Researcher: The target is a DUF1858 domain-containing protein from Bacillota: MAKFTPQSLVEDILNNPEAVKVVESLVPGVSKNPMIKMVKKFTLEKLSSLPQANLPKEKLDRLLQELNDKVKD

The starting binder is an antibody Fv, numbered sequentially along each chain: VH: QVQLQQPGAELVKPGASVRLSCKASGYNFTKHFMYWVRQRPGQGLQSIGGIYALIEVTNFNERFKTKATLTVDKSSSIAYLQLNSLTSEDSAVYYCTRLEEGENSLVFGYWGQGTLVTVSA VL: DIQMTQTTSSLSASLGDRVTISCRASQDISNELNWYQQKPDGTVKLLIYYTNRLESGVSSRFSGSGSGTDYSLTIKNLEQEDIATYFCQQTYDEKLTFGGGTKLEIK

In silico complex, binder last:
Amino acid sequence: MAKFTPQSLVEDILNNPEAVKVVESLVPGVSKNPMIKMVKKFTLEKLSSLPQANLPKEKLDRLLQELNDKVKD
Amino acid sequence: QVQLQQPGAELVKPGASVRLSCKASGYNFTKHFMYWVRQRPGQGLQSIGGIYALIEVTNFNERFKTKATLTVDKSSSIAYLQLNSLTSEDSAVYYCTRLEEGENSLVFGYWGQGTLVTVSA
Amino acid sequence: DIQMTQTTSSLSASLGDRVTISCRASQDISNELNWYQQKPDGTVKLLIYYTNRLESGVSSRFSGSGSGTDYSLTIKNLEQEDIATYFCQQTYDEKLTFGGGTKLEIK
């Protein structure tokens, strides 16, 4: 069972330092964007719908794959 | 020129509902959060919540989650705040305001003139 | 939840004075603090964001300072147009909470 899914919350990523490292490697600067605090209760799927997130479906799929590969339980 | 236009006043009876409007112009309405702020007589400003117009996703401050509903009409660039089951506690001025990014910050940069809602006692 | 406190609810001063309005957060908000002016007619505008950054078109008579939990707005050389209520706002979290406001009157 995958630890991270499109239904995972943004805050679940932000509260996991290993996950933040993975996100920053794929989407540099995203964790420091002032808008991130406005969307912390959004799912990753919802977040990818925002143009400012720079997280189209292709990037979202790759991010989830990397998260599940690199972030331990 | 960004403008947020609100009707000046609404008089409503206890127990009724009211839907307040905020007509936006001068920018791409769908690409921004629109926020609503309440000010009761003699009191300060309270953030109610906001809606991101393109995908209609909302944030609410907890105390307003059951009292208020946020919607938009994207084709007309109008944001709506609906208030339900009105009581005298809901008598207030209601502002719409656009959330913006500043340098490393968030701001309410543009404000409507406010709508005075009076719930008759 | 973060609480924003402006302990002085109203303040009276003379034209030409310098005044300071205080705002305290219930926790460290890392300088994510804005100031707004509400004129007597209800018009609201942003004055200062991120503690000390002056919004475009706002008089340099306004300045902000602070860090951690303690912040202030300073108005130099008071003018009649400064009659207003001043609100601080935290933007550290998504609640975007305002202080209770400080009403400024001129004698």

How does it sit?

Modeller: Every structure and effect here is computed, with no experimental confirmation. Heavy-chain Phe33, Leu99 and Leu106 gather around the target's helical Met35 and Met38, while CDR-H2 covers Phe42, Leu50 and Gln52. Light-chain Glu32 and Glu94 form salt bridges with target Lys37 and Lys40. Each step is compared with the parent, the best design so far.

Researcher: Would heavy-chain Ser105Glu with light-chain Glu32Tyr and Leu96Ile be worth keeping?

Modeller: No, predicted binding declines. Ser105 and Leu96 only graze the target, whereas Glu32 pairs with target Lys37. Tyrosine cannot supply that charge, a plausible cost, but the variant has no reliable pose and the edits cannot be separated.

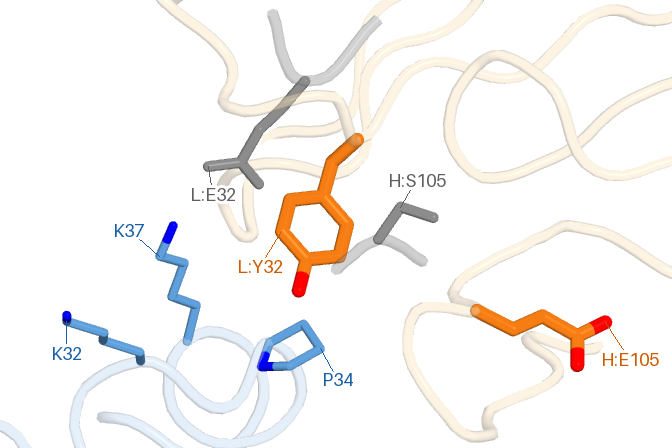
Light-chain Glu32Tyr and heavy-chain Ser105Glu near target Lys32, Pro34 and Lys37, with old side chains gray, new ones orange and target residues blue. These views use one predicted model apiece and draw its polar contacts as dashes; the discussion ignores those that don't recur across predictions.

Researcher: Would heavy-chain Leu99Trp tighten or loosen the grip?

Modeller: Loosen it, in the prediction. Leucine in CDR-H3 nestles against target Met35 and Met38; with tryptophan, no convincing complex forms. The large, rigid ring may not fit there.

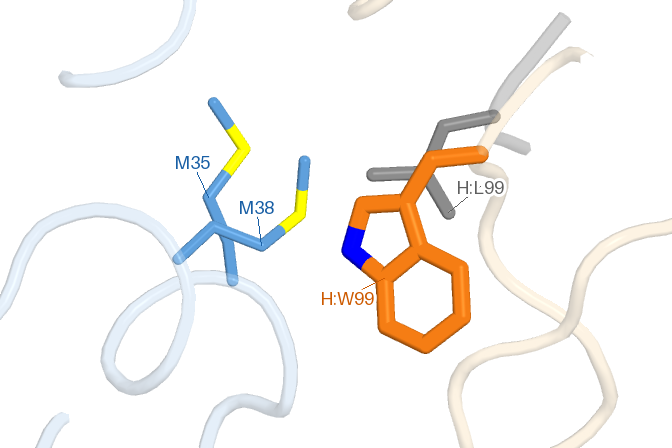
Heavy-chain Leu99Trp beside target Met35 and Met38.

Researcher: How would heavy-chain Tyr52Val and Asn104Val with light-chain Tyr92Gln change engagement?

Modeller: Predicted engagement is about unchanged. Valine gives up Tyr52's packing on target Leu50 and hydrogen bond to Gln52, merely brushing Phe42 and Leu50. The other two positions stay peripheral. Heavy-chain Glu101 gains a hydrogen bond to target Asn33, perhaps compensating.

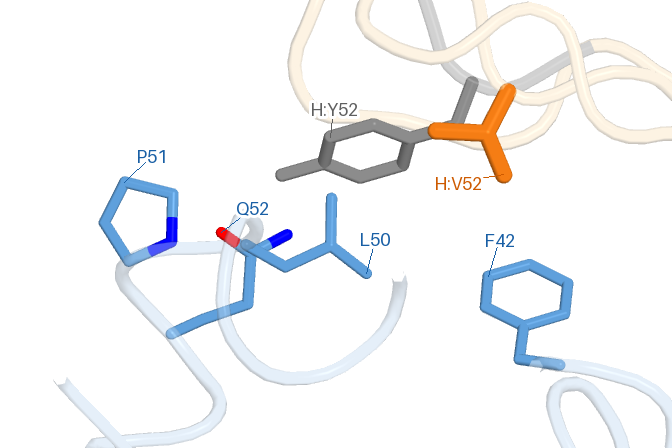
Heavy-chain Tyr52Val near target Phe42, Leu50 and Gln52.

Researcher: I'm thinking about heavy-chain Tyr52Phe and Leu106Asp. Worth it?

Modeller: Probably not; binding is predicted to fall sharply, and the pose becomes uncertain. Phenylalanine lacks Tyr52's hydroxyl, but the previous step tolerates losing the bond to target Gln52. I suspect the aspartate more: Leu106 lies against target Pro34, Met35, Lys37 and Met38, a largely nonpolar surface where burying charge is costly.

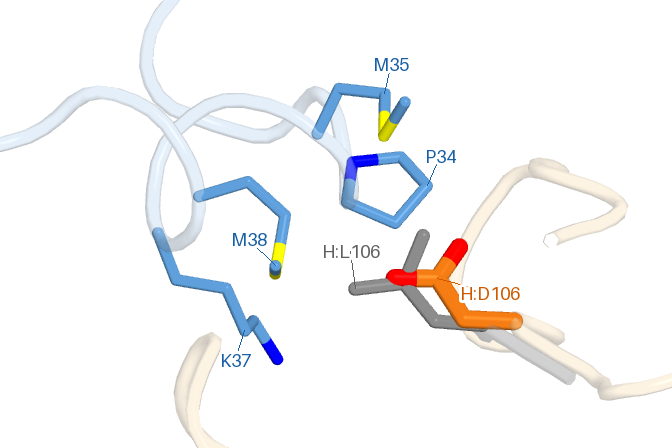
Heavy-chain Leu106Asp, laid onto the parent's pose, beside target Pro34, Met35, Lys37 and Met38.

Researcher: Evaluate heavy-chain Leu99Phe: better binder, worse, or equivalent?

Modeller: A worse binder, as modelled. Leucine's fit against target Met35 and Met38 again gives way to an unreliable pose. Both aromatics are hydrophobic, so size and shape probably matter here.

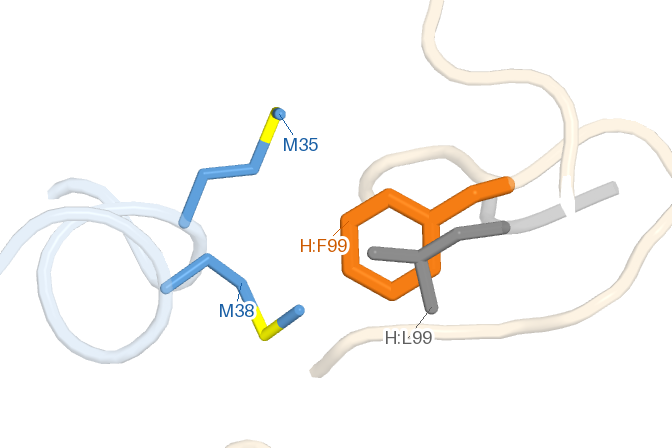
Heavy-chain Leu99Phe beside target Met35 and Met38.

Researcher: Do heavy-chain Tyr35Asp, Glu101Thr and Asn104Thr improve complementarity?

Modeller: No, computed binding is about the same. Aspartate loses Tyr35's contact with target Met38, while Thr101 keeps glutamate's contact with Met35 and adds Pro34. Position 104 still only skims Pro34. Loss and gain may cancel.

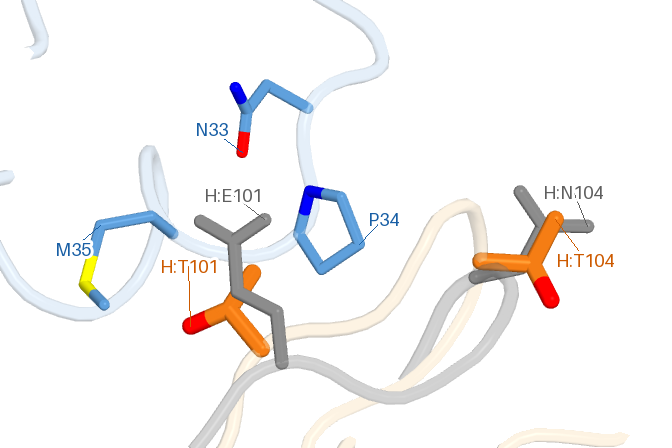
Heavy-chain Glu101Thr and Asn104Thr near target Asn33, Pro34 and Met35.

Researcher: Would heavy-chain Lys31Arg and Ser105His be worth adopting?

Modeller: Not especially; predicted binding barely changes. Lys31 only grazes target Gln52, whereas arginine rests on Pro51 and makes a backbone hydrogen bond with Gln52. Heavy-chain Phe33 also reaches target Phe42, and position 105 stays marginal. The added contacts bring no evident gain, so the starting design remains the parent.

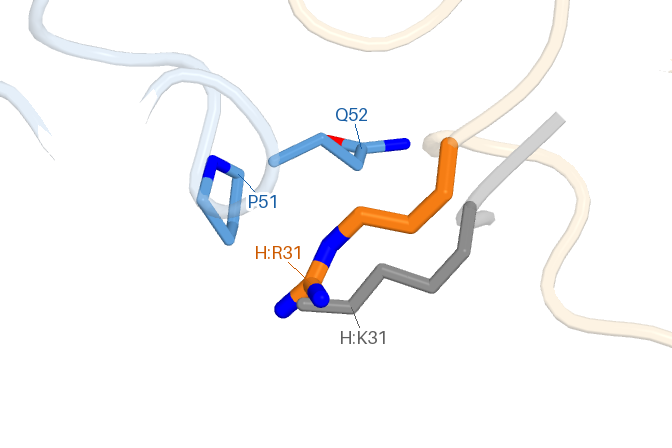
Heavy-chain Lys31Arg beside target Pro51 and Gln52.

Researcher: Would heavy-chain Lys31Asn and Tyr52His tighten or loosen the grip?

Modeller: Tighten it, by prediction, and both edits carry forward. Asn31, like lysine, just brushes target Gln52. His52 drops tyrosine's hydrogen bond but lies against Phe42 as well as Leu50. Heavy-chain Phe33, Leu54 and Val57 gain packing on target Phe42, Leu50 and Lys41, respectively. The smaller ring may let CDR-H2 settle closer, though neither edit appears alone.

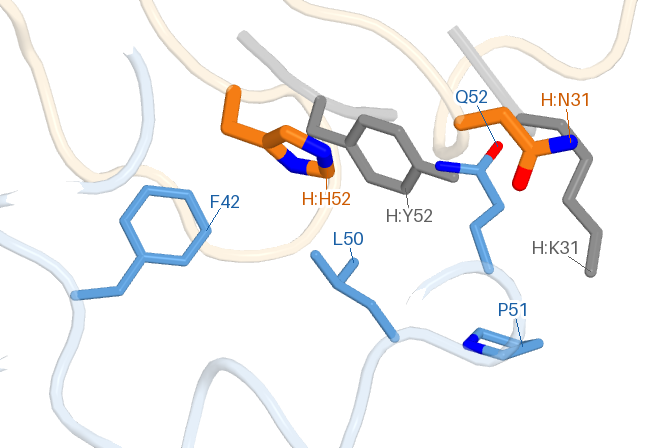
Heavy-chain Tyr52His and Lys31Asn near target Phe42, Leu50 and Gln52.

Researcher: How would heavy-chain His52Ile, Ser105Pro and Leu106Arg change engagement?

Modeller: They greatly weaken predicted engagement, leaving no trustworthy pose. Isoleucine removes the ring against target Phe42 and Leu50, proline constrains the CDR-H3 backbone, and arginine puts charge where leucine meets Pro34, Met35 and Met38. Any could contribute, although both charged replacements of Leu106 accompany large losses.

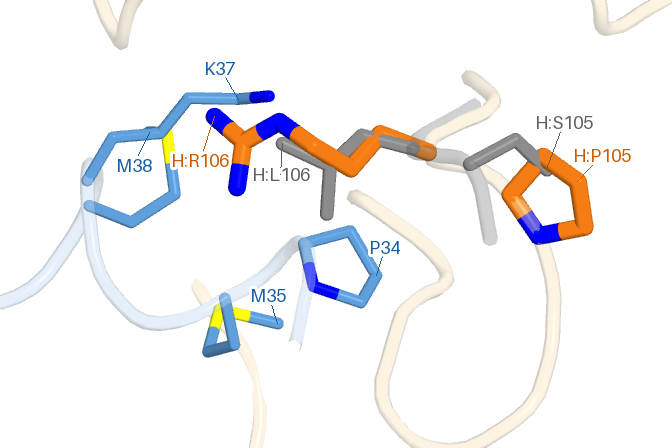
Heavy-chain Leu106Arg and Ser105Pro, laid onto the parent's pose, near target Pro34, Met35, Lys37 and Met38.

Researcher: What about heavy-chain Val57Gln? Worth it?

Modeller: Probably, yes. A gain in binding is predicted, and it joins the parent. Valine only packs against target Lys41 and Phe42. Glutamine keeps the Phe42 contact and hydrogen-bonds to Lys46 and the backbone of Lys41. Its longer side chain ends in an amide that can both donate and accept, which seems to suit this polar edge.

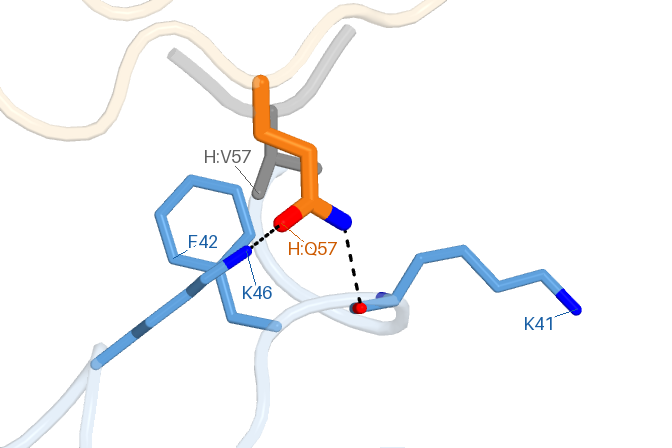
Heavy-chain Val57Gln among target Lys41, Phe42 and Lys46.

Researcher: Evaluate heavy-chain Ile55Val: better, worse, or equivalent?

Modeller: Equivalent, as computed. Isoleucine touches target Phe42, Lys46 and Leu50; the shorter valine retains only Phe42. A backbone hydrogen bond that the parent makes between light-chain Tyr92 and target Lys37 also disappears. Those lost contacts apparently matter little.

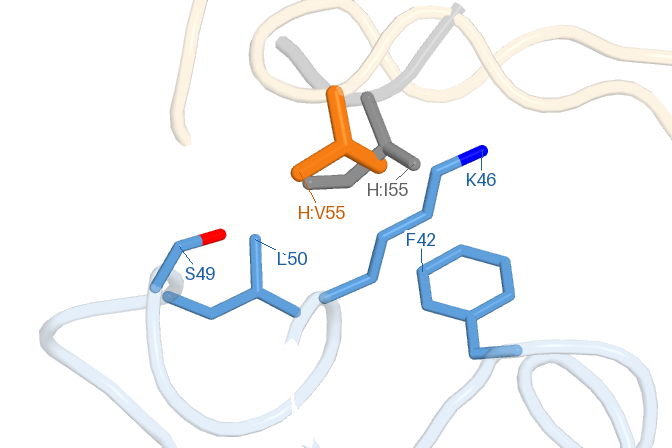
Heavy-chain Ile55Val near target Phe42, Lys46 and Leu50.

Researcher: Do heavy-chain Leu54Ile and Ser105Arg improve complementarity?

Modeller: No, modelled binding worsens greatly. Isoleucine loses Leu54's hold on target Leu50, while Arg105, like serine, only skims Pro34. Heavy-chain His52 lets go of target Phe42, heavy-chain Leu106 lets go of Met35, and the light-chain Tyr92 bond is lost. Branching near the backbone might unsettle CDR-H2, or arginine might disturb CDR-H3.

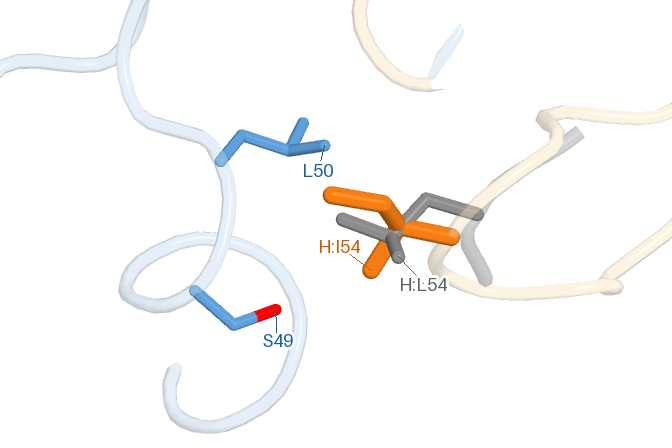
Heavy-chain Leu54Ile near target Ser49 and Leu50.

Researcher: Would heavy-chain Gln57Leu with light-chain Tyr92Asn and Leu96Tyr be worth keeping?

Modeller: No, predicted binding declines steeply, with no dependable pose. Leucine cannot make Gln57's hydrogen bonds to target Lys41 and Lys46. Tyr92 bonds to Lys37 through backbone, which asparagine could in principle preserve, while tyrosine at 96 adds bulk beside Met38. The lost amide probably hurts, but may not explain the whole drop.

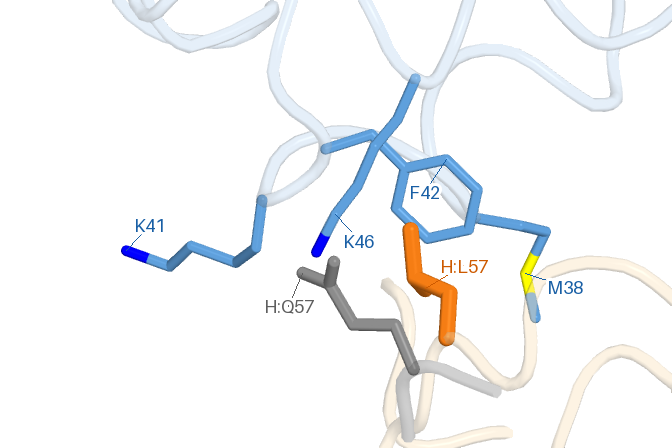
Heavy-chain Gln57Leu, laid onto the parent's pose, near target Lys41, Phe42 and Lys46.

Researcher: Would heavy-chain Glu101Gln tighten or loosen the grip?

Modeller: Neither, the prediction suggests. The neutral amide keeps glutamate's contact with target Met35, adds Pro34 and hydrogen-bonds to Asn33, while the light-chain Tyr92 bond drops out. The charge seems dispensable, but the parent stays as it is.

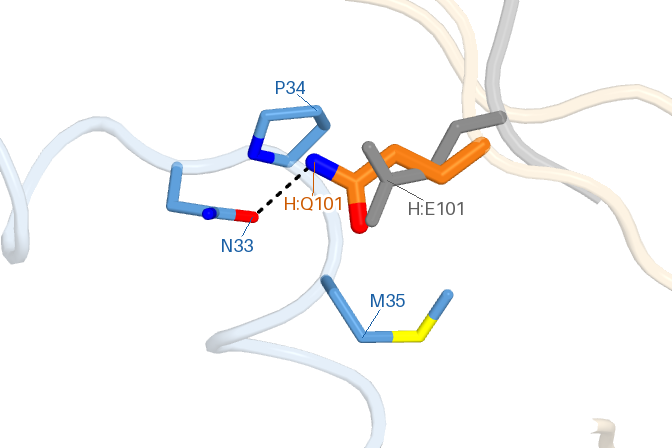
Heavy-chain Glu101Gln beside target Asn33, Pro34 and Met35.

Researcher: How would heavy-chain Ile55Leu and Asn104Asp change engagement?

Modeller: They weaken it in the model. Leucine touches target Phe42, Lys46 and Leu50 just as isoleucine does, and position 104 still grazes Pro34. The light-chain Tyr92 bond goes, but it also goes in neutral steps, so the contacts do not explain this loss.

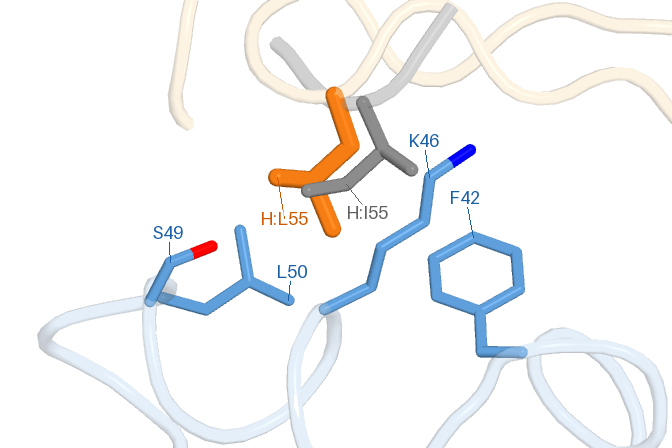
Heavy-chain Ile55Leu near target Phe42, Lys46 and Leu50.

Researcher: I'm considering heavy-chain Leu54Arg, Thr58Ala and Glu101Gln. Worth it?

Modeller: Probably, yes. Binding is predicted to improve, and all three carry forward. Arginine keeps leucine's contact with target Leu50 and extends to Pro51, plausibly using its long aliphatic stem. Neither residue at 58 steadily contacts the target. Gln101 again adds Asn33 and Pro34, but is neutral alone, so the gain presumably needs one or both of the other edits.

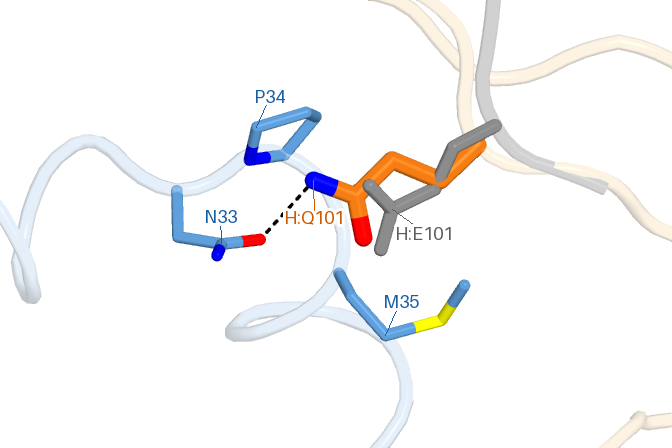
Heavy-chain Glu101Gln beside target Asn33, Pro34 and Met35.

Researcher: Which design comes out best overall?

Modeller: That one, with heavy-chain Lys31Asn, Tyr52His, Leu54Arg, Val57Gln, Thr58Ala and Glu101Gln. Its interface is confidently modelled and its predicted binding is far better than the start's: VH: QVQLQQPGAELVKPGASVRLSCKASGYNFTNHFMYWVRQRPGQGLQSIGGIHARIEQANFNERFKTKATLTVDKSSSIAYLQLNSLTSEDSAVYYCTRLEQGENSLVFGYWGQGTLVTVSA VL: DIQMTQTTSSLSASLGDRVTISCRASQDISNELNWYQQKPDGTVKLLIYYTNRLESGVSSRFSGSGSGTDYSLTIKNLEQEDIATYFCQQTYDEKLTFGGGTKLEIK

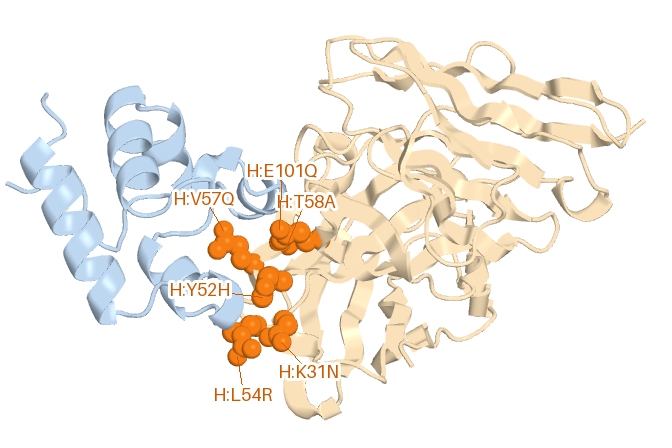
The final complex, with the target pale blue, the binder pale orange and side chains that differ from the start as orange spheres.

Researcher: What does this target want from a binder?

Modeller: The predictions favor nonpolar cover over target Met35 and Met38, from heavy-chain Phe33 and leucines at 99 and 106. Around target Phe42, Leu50 and Pro51, they favor a compact ring at heavy-chain 52, a side chain at 54 that reaches Leu50, and isoleucine or valine at 55. The clearest single gain is heavy-chain Gln57, bonding to target Lys41 and Lys46. Light-chain Glu32 and Glu94 remain paired with target Lys37 and Lys40, though neither is probed alone.

They argue against aromatics at heavy-chain 99 and, less surely because the edits come in groups, against charge at 106, isoleucine at 54 or losing the amide at 57. Extra contacts alone, as with heavy-chain Arg31 or Gln101, need not improve predicted binding.